The target was ferredoxin from Desulfosarcina widdelii: MSKKKLKVITERCVGCRICELACSMSHFNGAFNYRNGLIRVESNRDFGLNKSIKNIDRPHICIQCDPAPCIEICPVDAFDMNEQLHISIVDQENCIGCEQCINECPYDVMTLCRENEEAKALKCDLCGGEPRCVLYCPVGALVYE

The starting design was a minibinder of 65 residues: QHMTFKIKNAEGLKLKIDDDGDKYLEINDDGEIYKFKLSDYSIGASFEETDDDNDVIAYIEIYKN

Co-folded model of the target and the binder:
């Protein structure tokens, strides 16, 4: 039985950044702040005005690195395996908010989530198996298969 | 032919799915509500940080397909 993976088809991306809105809304109480998202679109284009073919828009996602810098740097071993989704997630009870994993992520797709006066690291959890970035991408540049 | 919006704090932006499964971007621009079905429009977003580190300005461009 094959496991599903979140994938980027870069050539389909048009840089609309809807995936960032969807991710932020799903993880931060429905409010968008792009600094709190777990997906990041790298864009070399001016919005709506740049026709350069050298500009490439690319969603950066958690690729479940092996070895995983975020897991290796964690001083309290706060990463758990989700066996159903085949991903690692941050245990919100064990995380101490030190931000080392955020600083070590080569794709800059981890962030700090503040809740109840505590700040804890988050990484992509596939929205529990129904990624909202896939759901809302209008051009199919993000797939979960 | 196209519309542009400047939304402070990005709280004026929501993604929704209706009962029929249609996906849309809802924009609240100073109390005026706009809805854009994602299948009918091409949408681009960019973001600008303000001097207040917690504030973000969203620039939304909407083009009818």
């Amino acid at each position: 039985m094959s496991k599903k993976k979140l994938k980027v088809i870069t050539e389909r991306c048009v840089g609309c950044r809807i995936c960032e809105l969807a991710c932020s809304m799903s993880h931060f109480n429905g409010a968008f702040n792009y600094r709190n998202g777990l997906i990041r679109v790298e864009s070399n284009r001016d919005f709506g005005l740049n026709k350069s073919i050298k500009n490439i828009d690319r969603p950066h996602i958690c690729i479940q690195c092996d070895p995983a810098p975020c897991i290796e740097i964690c001083p309290v071993d706060a990463f758990d395996m989700n066996e159903q989704l085949h991903i690692s997630i941050v245990d919100q009870e064990n995380c101490i908010g030190c931000e080392q994993c955020i600083n070590e992520c080569p794709y800059d797709v981890m962030t700090l989530c503040r809740e109840n006066e505590e700040a804890k690291a988050l990484k992509c959890d596939l929205c529990g198996g129904e990624p909202r970035c896939v759901l809302y991408c209008p051009v199919g540049a993000l797939v979960y298969e | 032919q196209h519309m542009t919006f400047k939304i402070k704090n990005a709280e004026g932006l929501k993604l929704k799915i209706d009962d029929d499964g249609d996906k849309y971007l809802e924009i609240n621009d100073d109390g005026e509500i706009y809805k854009f079905k994602l299948s009918d429009y091409s949408i681009g977003a960019s973001f600008e940080e303000t001097d207040d580190d917690n504030d973000v300005i969203a620039y939304i461009e909407i083009y009818k397909n």

The site combined a hydrophobic helical surface with neighboring loops. The binder's second strand laid K14, L15 and I17 across a patch formed by target I18, L21, A22, M25, L135 and Y136. Its fifth strand made a backbone hydrogen bond from A45 to target C16, placed F47 among target R17, L21, F32 and Y34, and paired E49 with target R35. All structures and outcomes described here were computed, and none was measured. Each trial altered the best design so far, called the parent.

In the first trial, G44F+S46E raised predicted affinity. The original fifth-strand residues had only grazed the target. F44 now rested against target C16, while E46 formed salt bridges with target R17 and R45. Either added nonpolar surface or complementary charge could have helped, but their shares were not separated. Both swaps passed into the new parent.

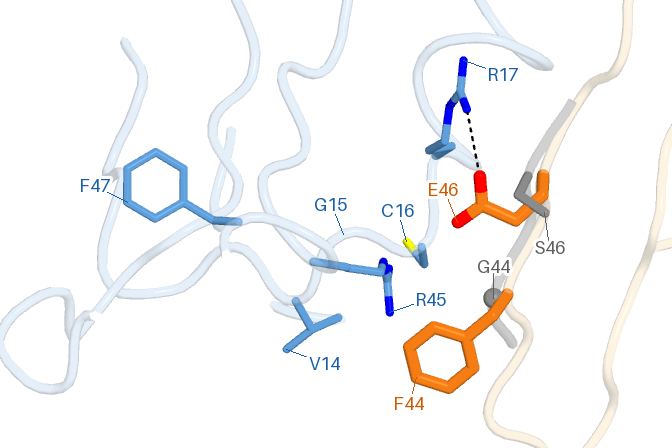
G44F+S46E is shown near target C16, R17 and R45, with old side chains in gray, new ones in orange and target residues in blue. In every panel, a dashed line is a polar contact in that particular model; the text goes by what most predictions agree on, which may be fewer bonds.

F44Y+D53L left predicted affinity about level, and the parent was kept. Tyrosine preserved the ring's contact with target C16 and reached V14, while L53, in a binder loop, only brushed target R114. A backbone hydrogen bond also appeared between binder L15 and target Y136, without evident net benefit.

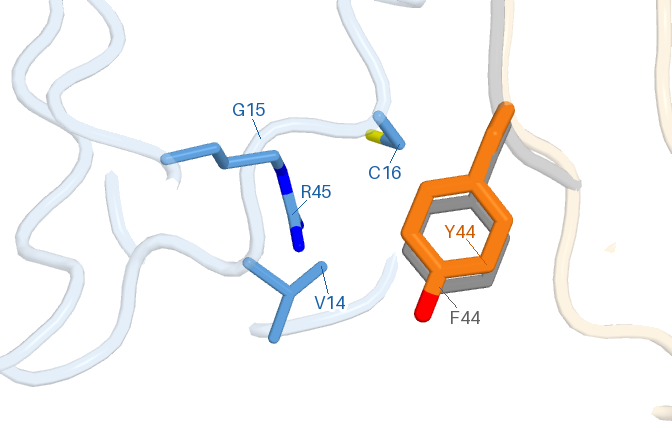
F44Y is shown beside target V14, G15, C16 and R45.

L15N was predicted to be severely damaging. The second-strand leucine had nestled among target I18, L21, A22, M25 and Y136, and the variant could not be placed reliably on the target. Burying a polar amide in such hydrophobic surroundings was probably costly.

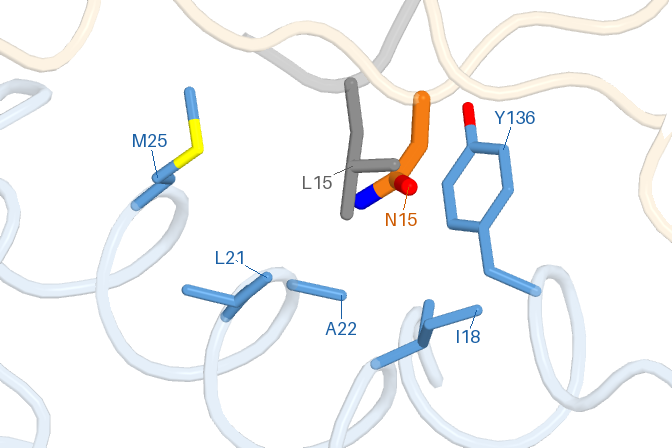
L15N is shown amid target I18, L21, A22, M25 and Y136.

With I43W, predicted affinity fell sharply. The fifth-strand isoleucine had skimmed target C16 and I18. Tryptophan pressed against both, and binder L38 also met target I18. However, binder L15 lost its contact with that residue, the backbone bond from A45 to target C16 disappeared, and E46 parted from target R17. The bulky indole seemed to win its own packing by displacing more valuable interactions.

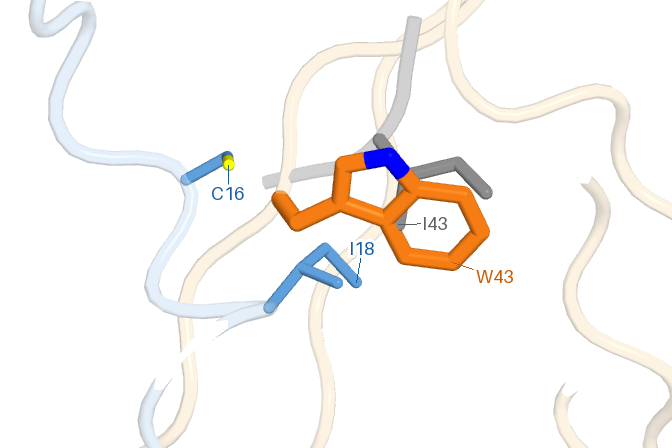
I43W is shown next to target C16 and I18.

D53Q was computed to be neutral and was not adopted. The loop aspartate had made no lasting contact, and glutamine reached only the fringes of target N33 and R35. Removing a charge so far out on the rim apparently mattered little.

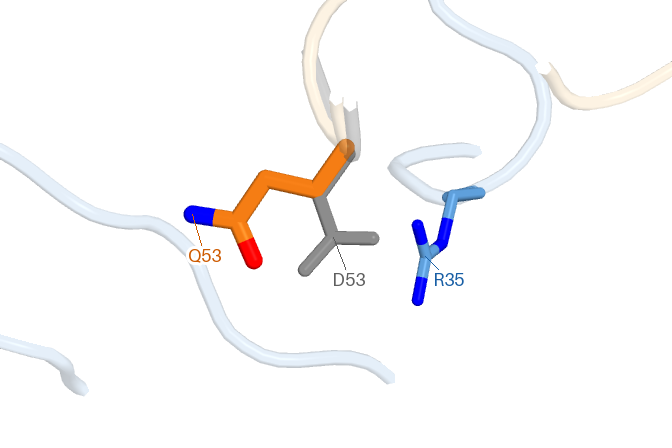
D53Q is shown with target R35.

F44I was predicted to destabilize the complex greatly. Where phenylalanine had lain against target C16, isoleucine made only glancing contact with G15 and C16. The adjacent binder residues suffered too, as A45 lost its backbone bond to target C16 and E46 its salt bridge to target R17. Since tyrosine had been tolerated here, a flat ring may have seated this strand in a way that a branched aliphatic group could not.

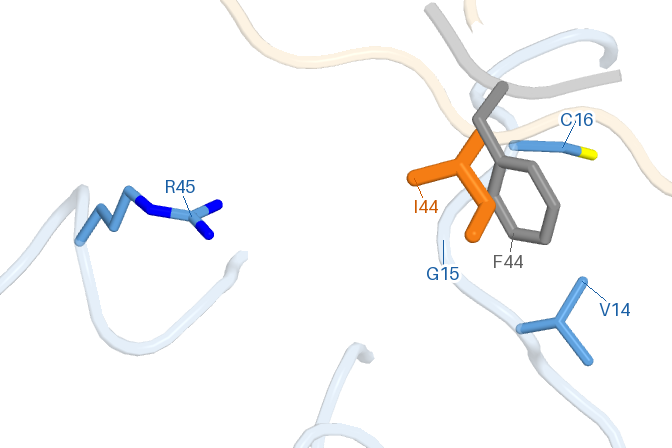
F44I is shown alongside target V14, G15, C16 and R45.

The next trial, K14Y+E49V, was computed to be highly unfavorable. In the parent, K14 lay against target M25 and E49 formed a salt bridge with target R35. The variant yielded no trustworthy bound structure. Valine could not have kept the ion pair, but the tyrosine on the second strand might also have been responsible.

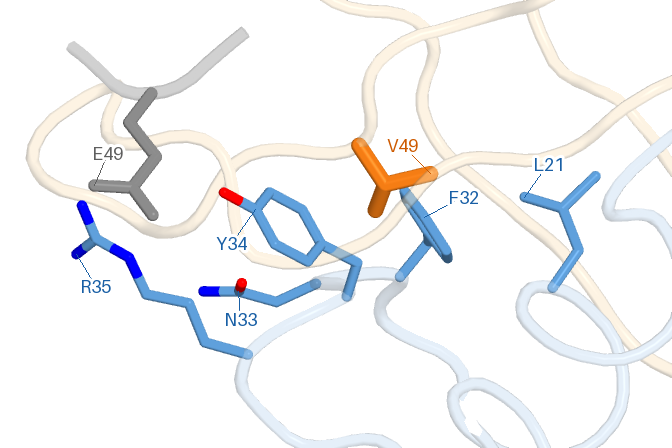
E49V is shown near target F32, Y34 and R35, with the variant superimposed on the parent's pose.

I17L was predicted to be tolerated, though it gave no reason to replace the parent. Isoleucine on the second strand had packed against target L135 and Y136, and its isomer touched them more lightly. A close fit at this position therefore appeared dispensable.

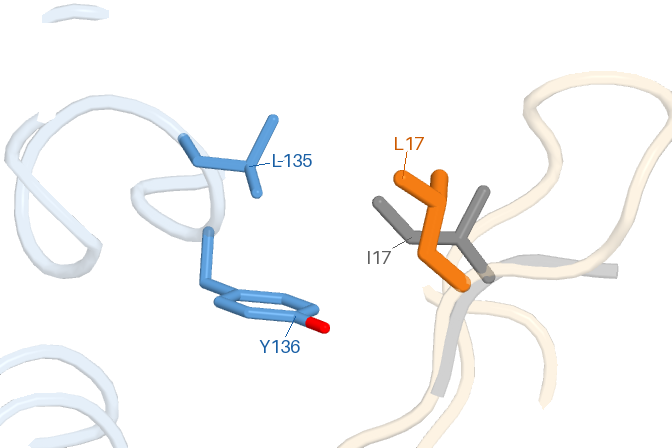
I17L is shown beside target L135 and Y136.

Predicted affinity dropped steeply with L15M. Methionine retained the contacts with target L21, A22, M25 and Y136 but missed I18. Hydrophobic character alone was evidently insufficient, and the flexible, unbranched chain may have filled the hollow less well than leucine's forked tip.

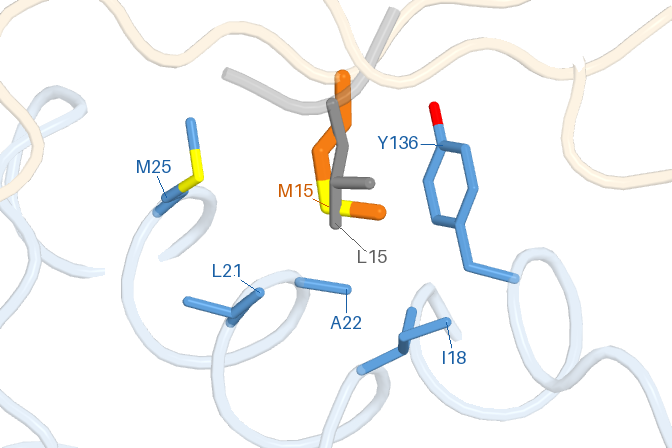
L15M is shown among target I18, L21, A22, M25 and Y136.

V56W made no appreciable difference to predicted affinity and was set aside. Valine on the sixth strand had met target Y34, and tryptophan extended the contact to F32 and N33. The contacts did not explain why this wider coverage brought no gain.

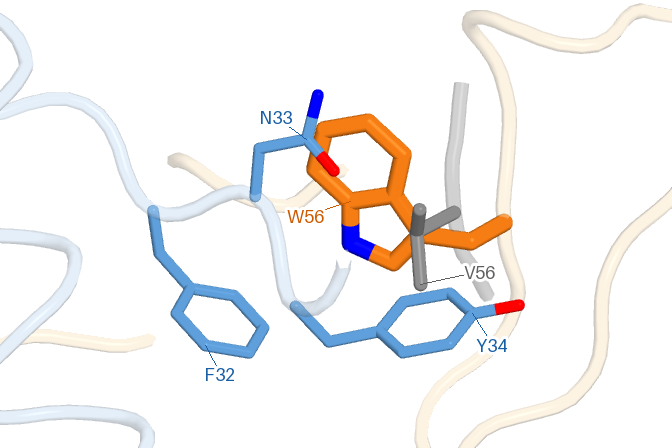
V56W is shown with target F32, N33 and Y34.

L15V was predicted to be strongly destabilizing. Like methionine, valine kept target L21, A22, M25 and Y136 while losing I18. The fifth strand loosened as well: F44 and A45 gave up their packing and backbone bond with target C16, and E46 lost its bridge to target R17. A shorter side chain on one strand may thus have shifted the seating of the whole binder.

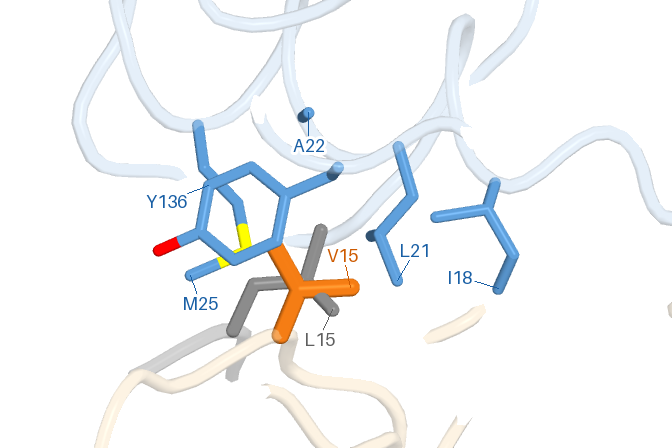
L15V is shown against target I18, L21, A22, M25 and Y136.

F44L+A45Y lowered predicted affinity. L44 made only faint contact with target V14 and C16, and Y45 leaned on target R17 and F32 without the backbone bond to C16 that alanine had made. Binder E46 also lost its bridge to target R17, and E49 its packing against target R35. Some of these losses echoed F44I, so the missing ring could have contributed, but neither swap was tested alone.

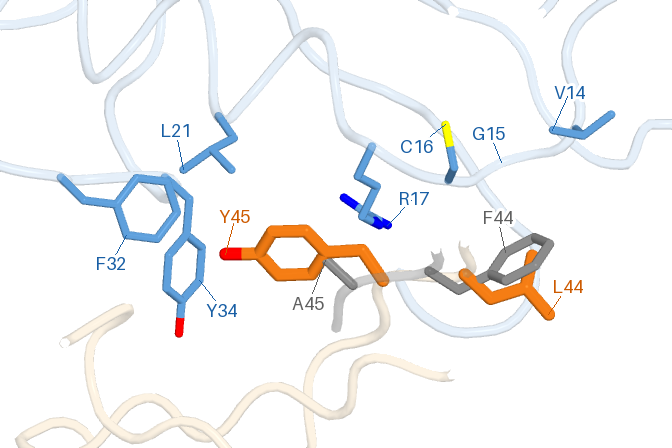
F44L+A45Y is shown near target V14, C16, R17 and F32.

After K23R, predicted affinity was essentially unchanged, and the parent stood. Both third-strand side chains donated a hydrogen bond to the backbone of target L135 and lay against Y136, although arginine no longer packed against L135. Either long, basic donor seemed able to serve.

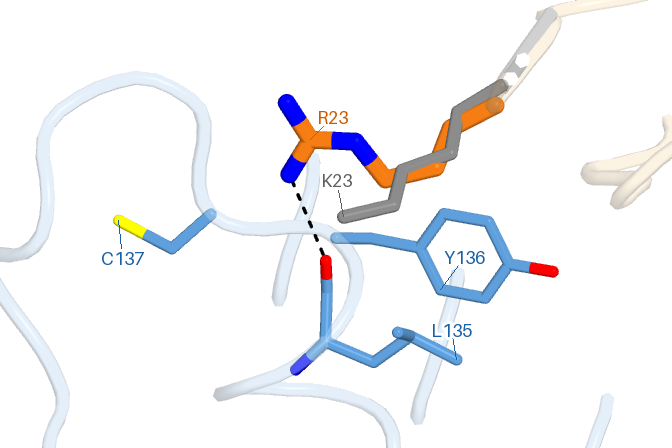
K23R is shown beside target L135, Y136 and C137.

A10P was computed to be neither favorable nor unfavorable and was not retained. Proline in this binder loop met target F32 just as alanine had, and its more constrained backbone offered no apparent advantage.

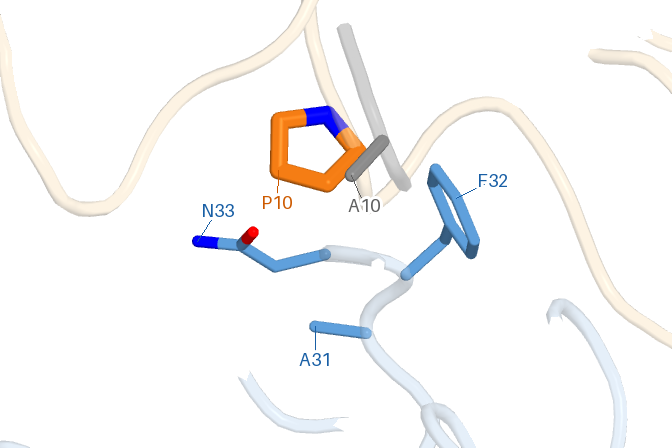
A10P is shown next to target A31, F32 and N33.

D53P was predicted to be tolerated without improving on the parent. Aspartate had lacked a stable partner, and proline scarcely reached target R35. As with leucine and glutamine, the position appeared too peripheral to influence recognition.

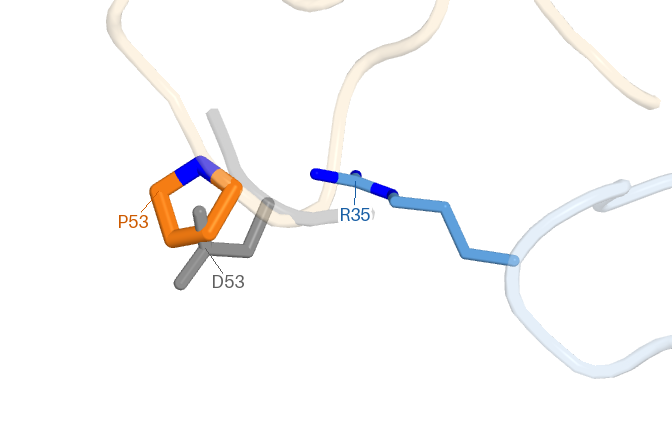
D53P is shown near target R35.

A45L was predicted to be highly advantageous and was adopted. Leucine preserved alanine's backbone bond to target C16 while adding side-chain packing against target R17, I18 and L21. It probably filled unused space beside the patch occupied by binder L15. The earlier tyrosine, accompanied by F44L, had instead reached target F32 and lost the backbone bond. Binder E46 now sat near the like charge of target D46, but any repulsion was apparently outweighed.

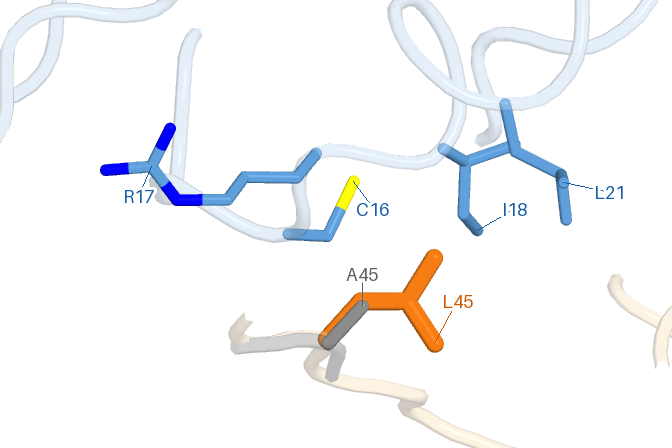
A45L is shown with target C16, R17, I18 and L21.

The best design overall carried G44F+A45L+S46E, with a confidently modelled interface and a predicted affinity far above that of the start: QHMTFKIKNAEGLKLKIDDDGDKYLEINDDGEIYKFKLSDYSIFLEFEETDDDNDVIAYIEIYKN

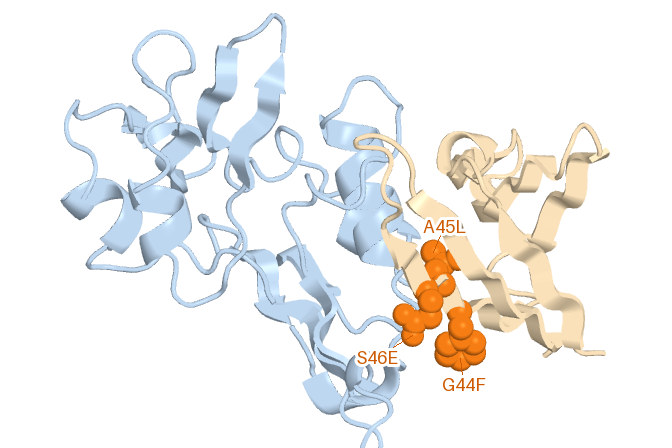
The whole final complex is shown with the target in pale blue, the binder in pale orange and the side chains changed by G44F+A45L+S46E as orange spheres.

The predictions favored a binder that fitted the hydrophobic surface around target I18 and L21 while holding its fifth strand against target C16. At binder position 15 this meant leucine, since polar, shorter and unbranched replacements all fared much worse. Position 45 did best with a leucine that added packing and kept the backbone bond, and position 44 with an aromatic ring. Glutamates at binder positions 46 and 49 complemented target R17, R45 and R35, although neither was varied alone, and binder F47 provided aromatic packing that went untested.

Binder positions 10, 17, 23, 53 and 56 accepted the swaps tried without predicted gain. The predictions argued against tryptophan at binder position 43, loss of the ring at 44 and the combination K14Y+E49V. More broadly, they disfavored new contacts gained at the expense of the backbone bond to target C16, the salt bridge to target R17 or the reach of binder L15 to target I18.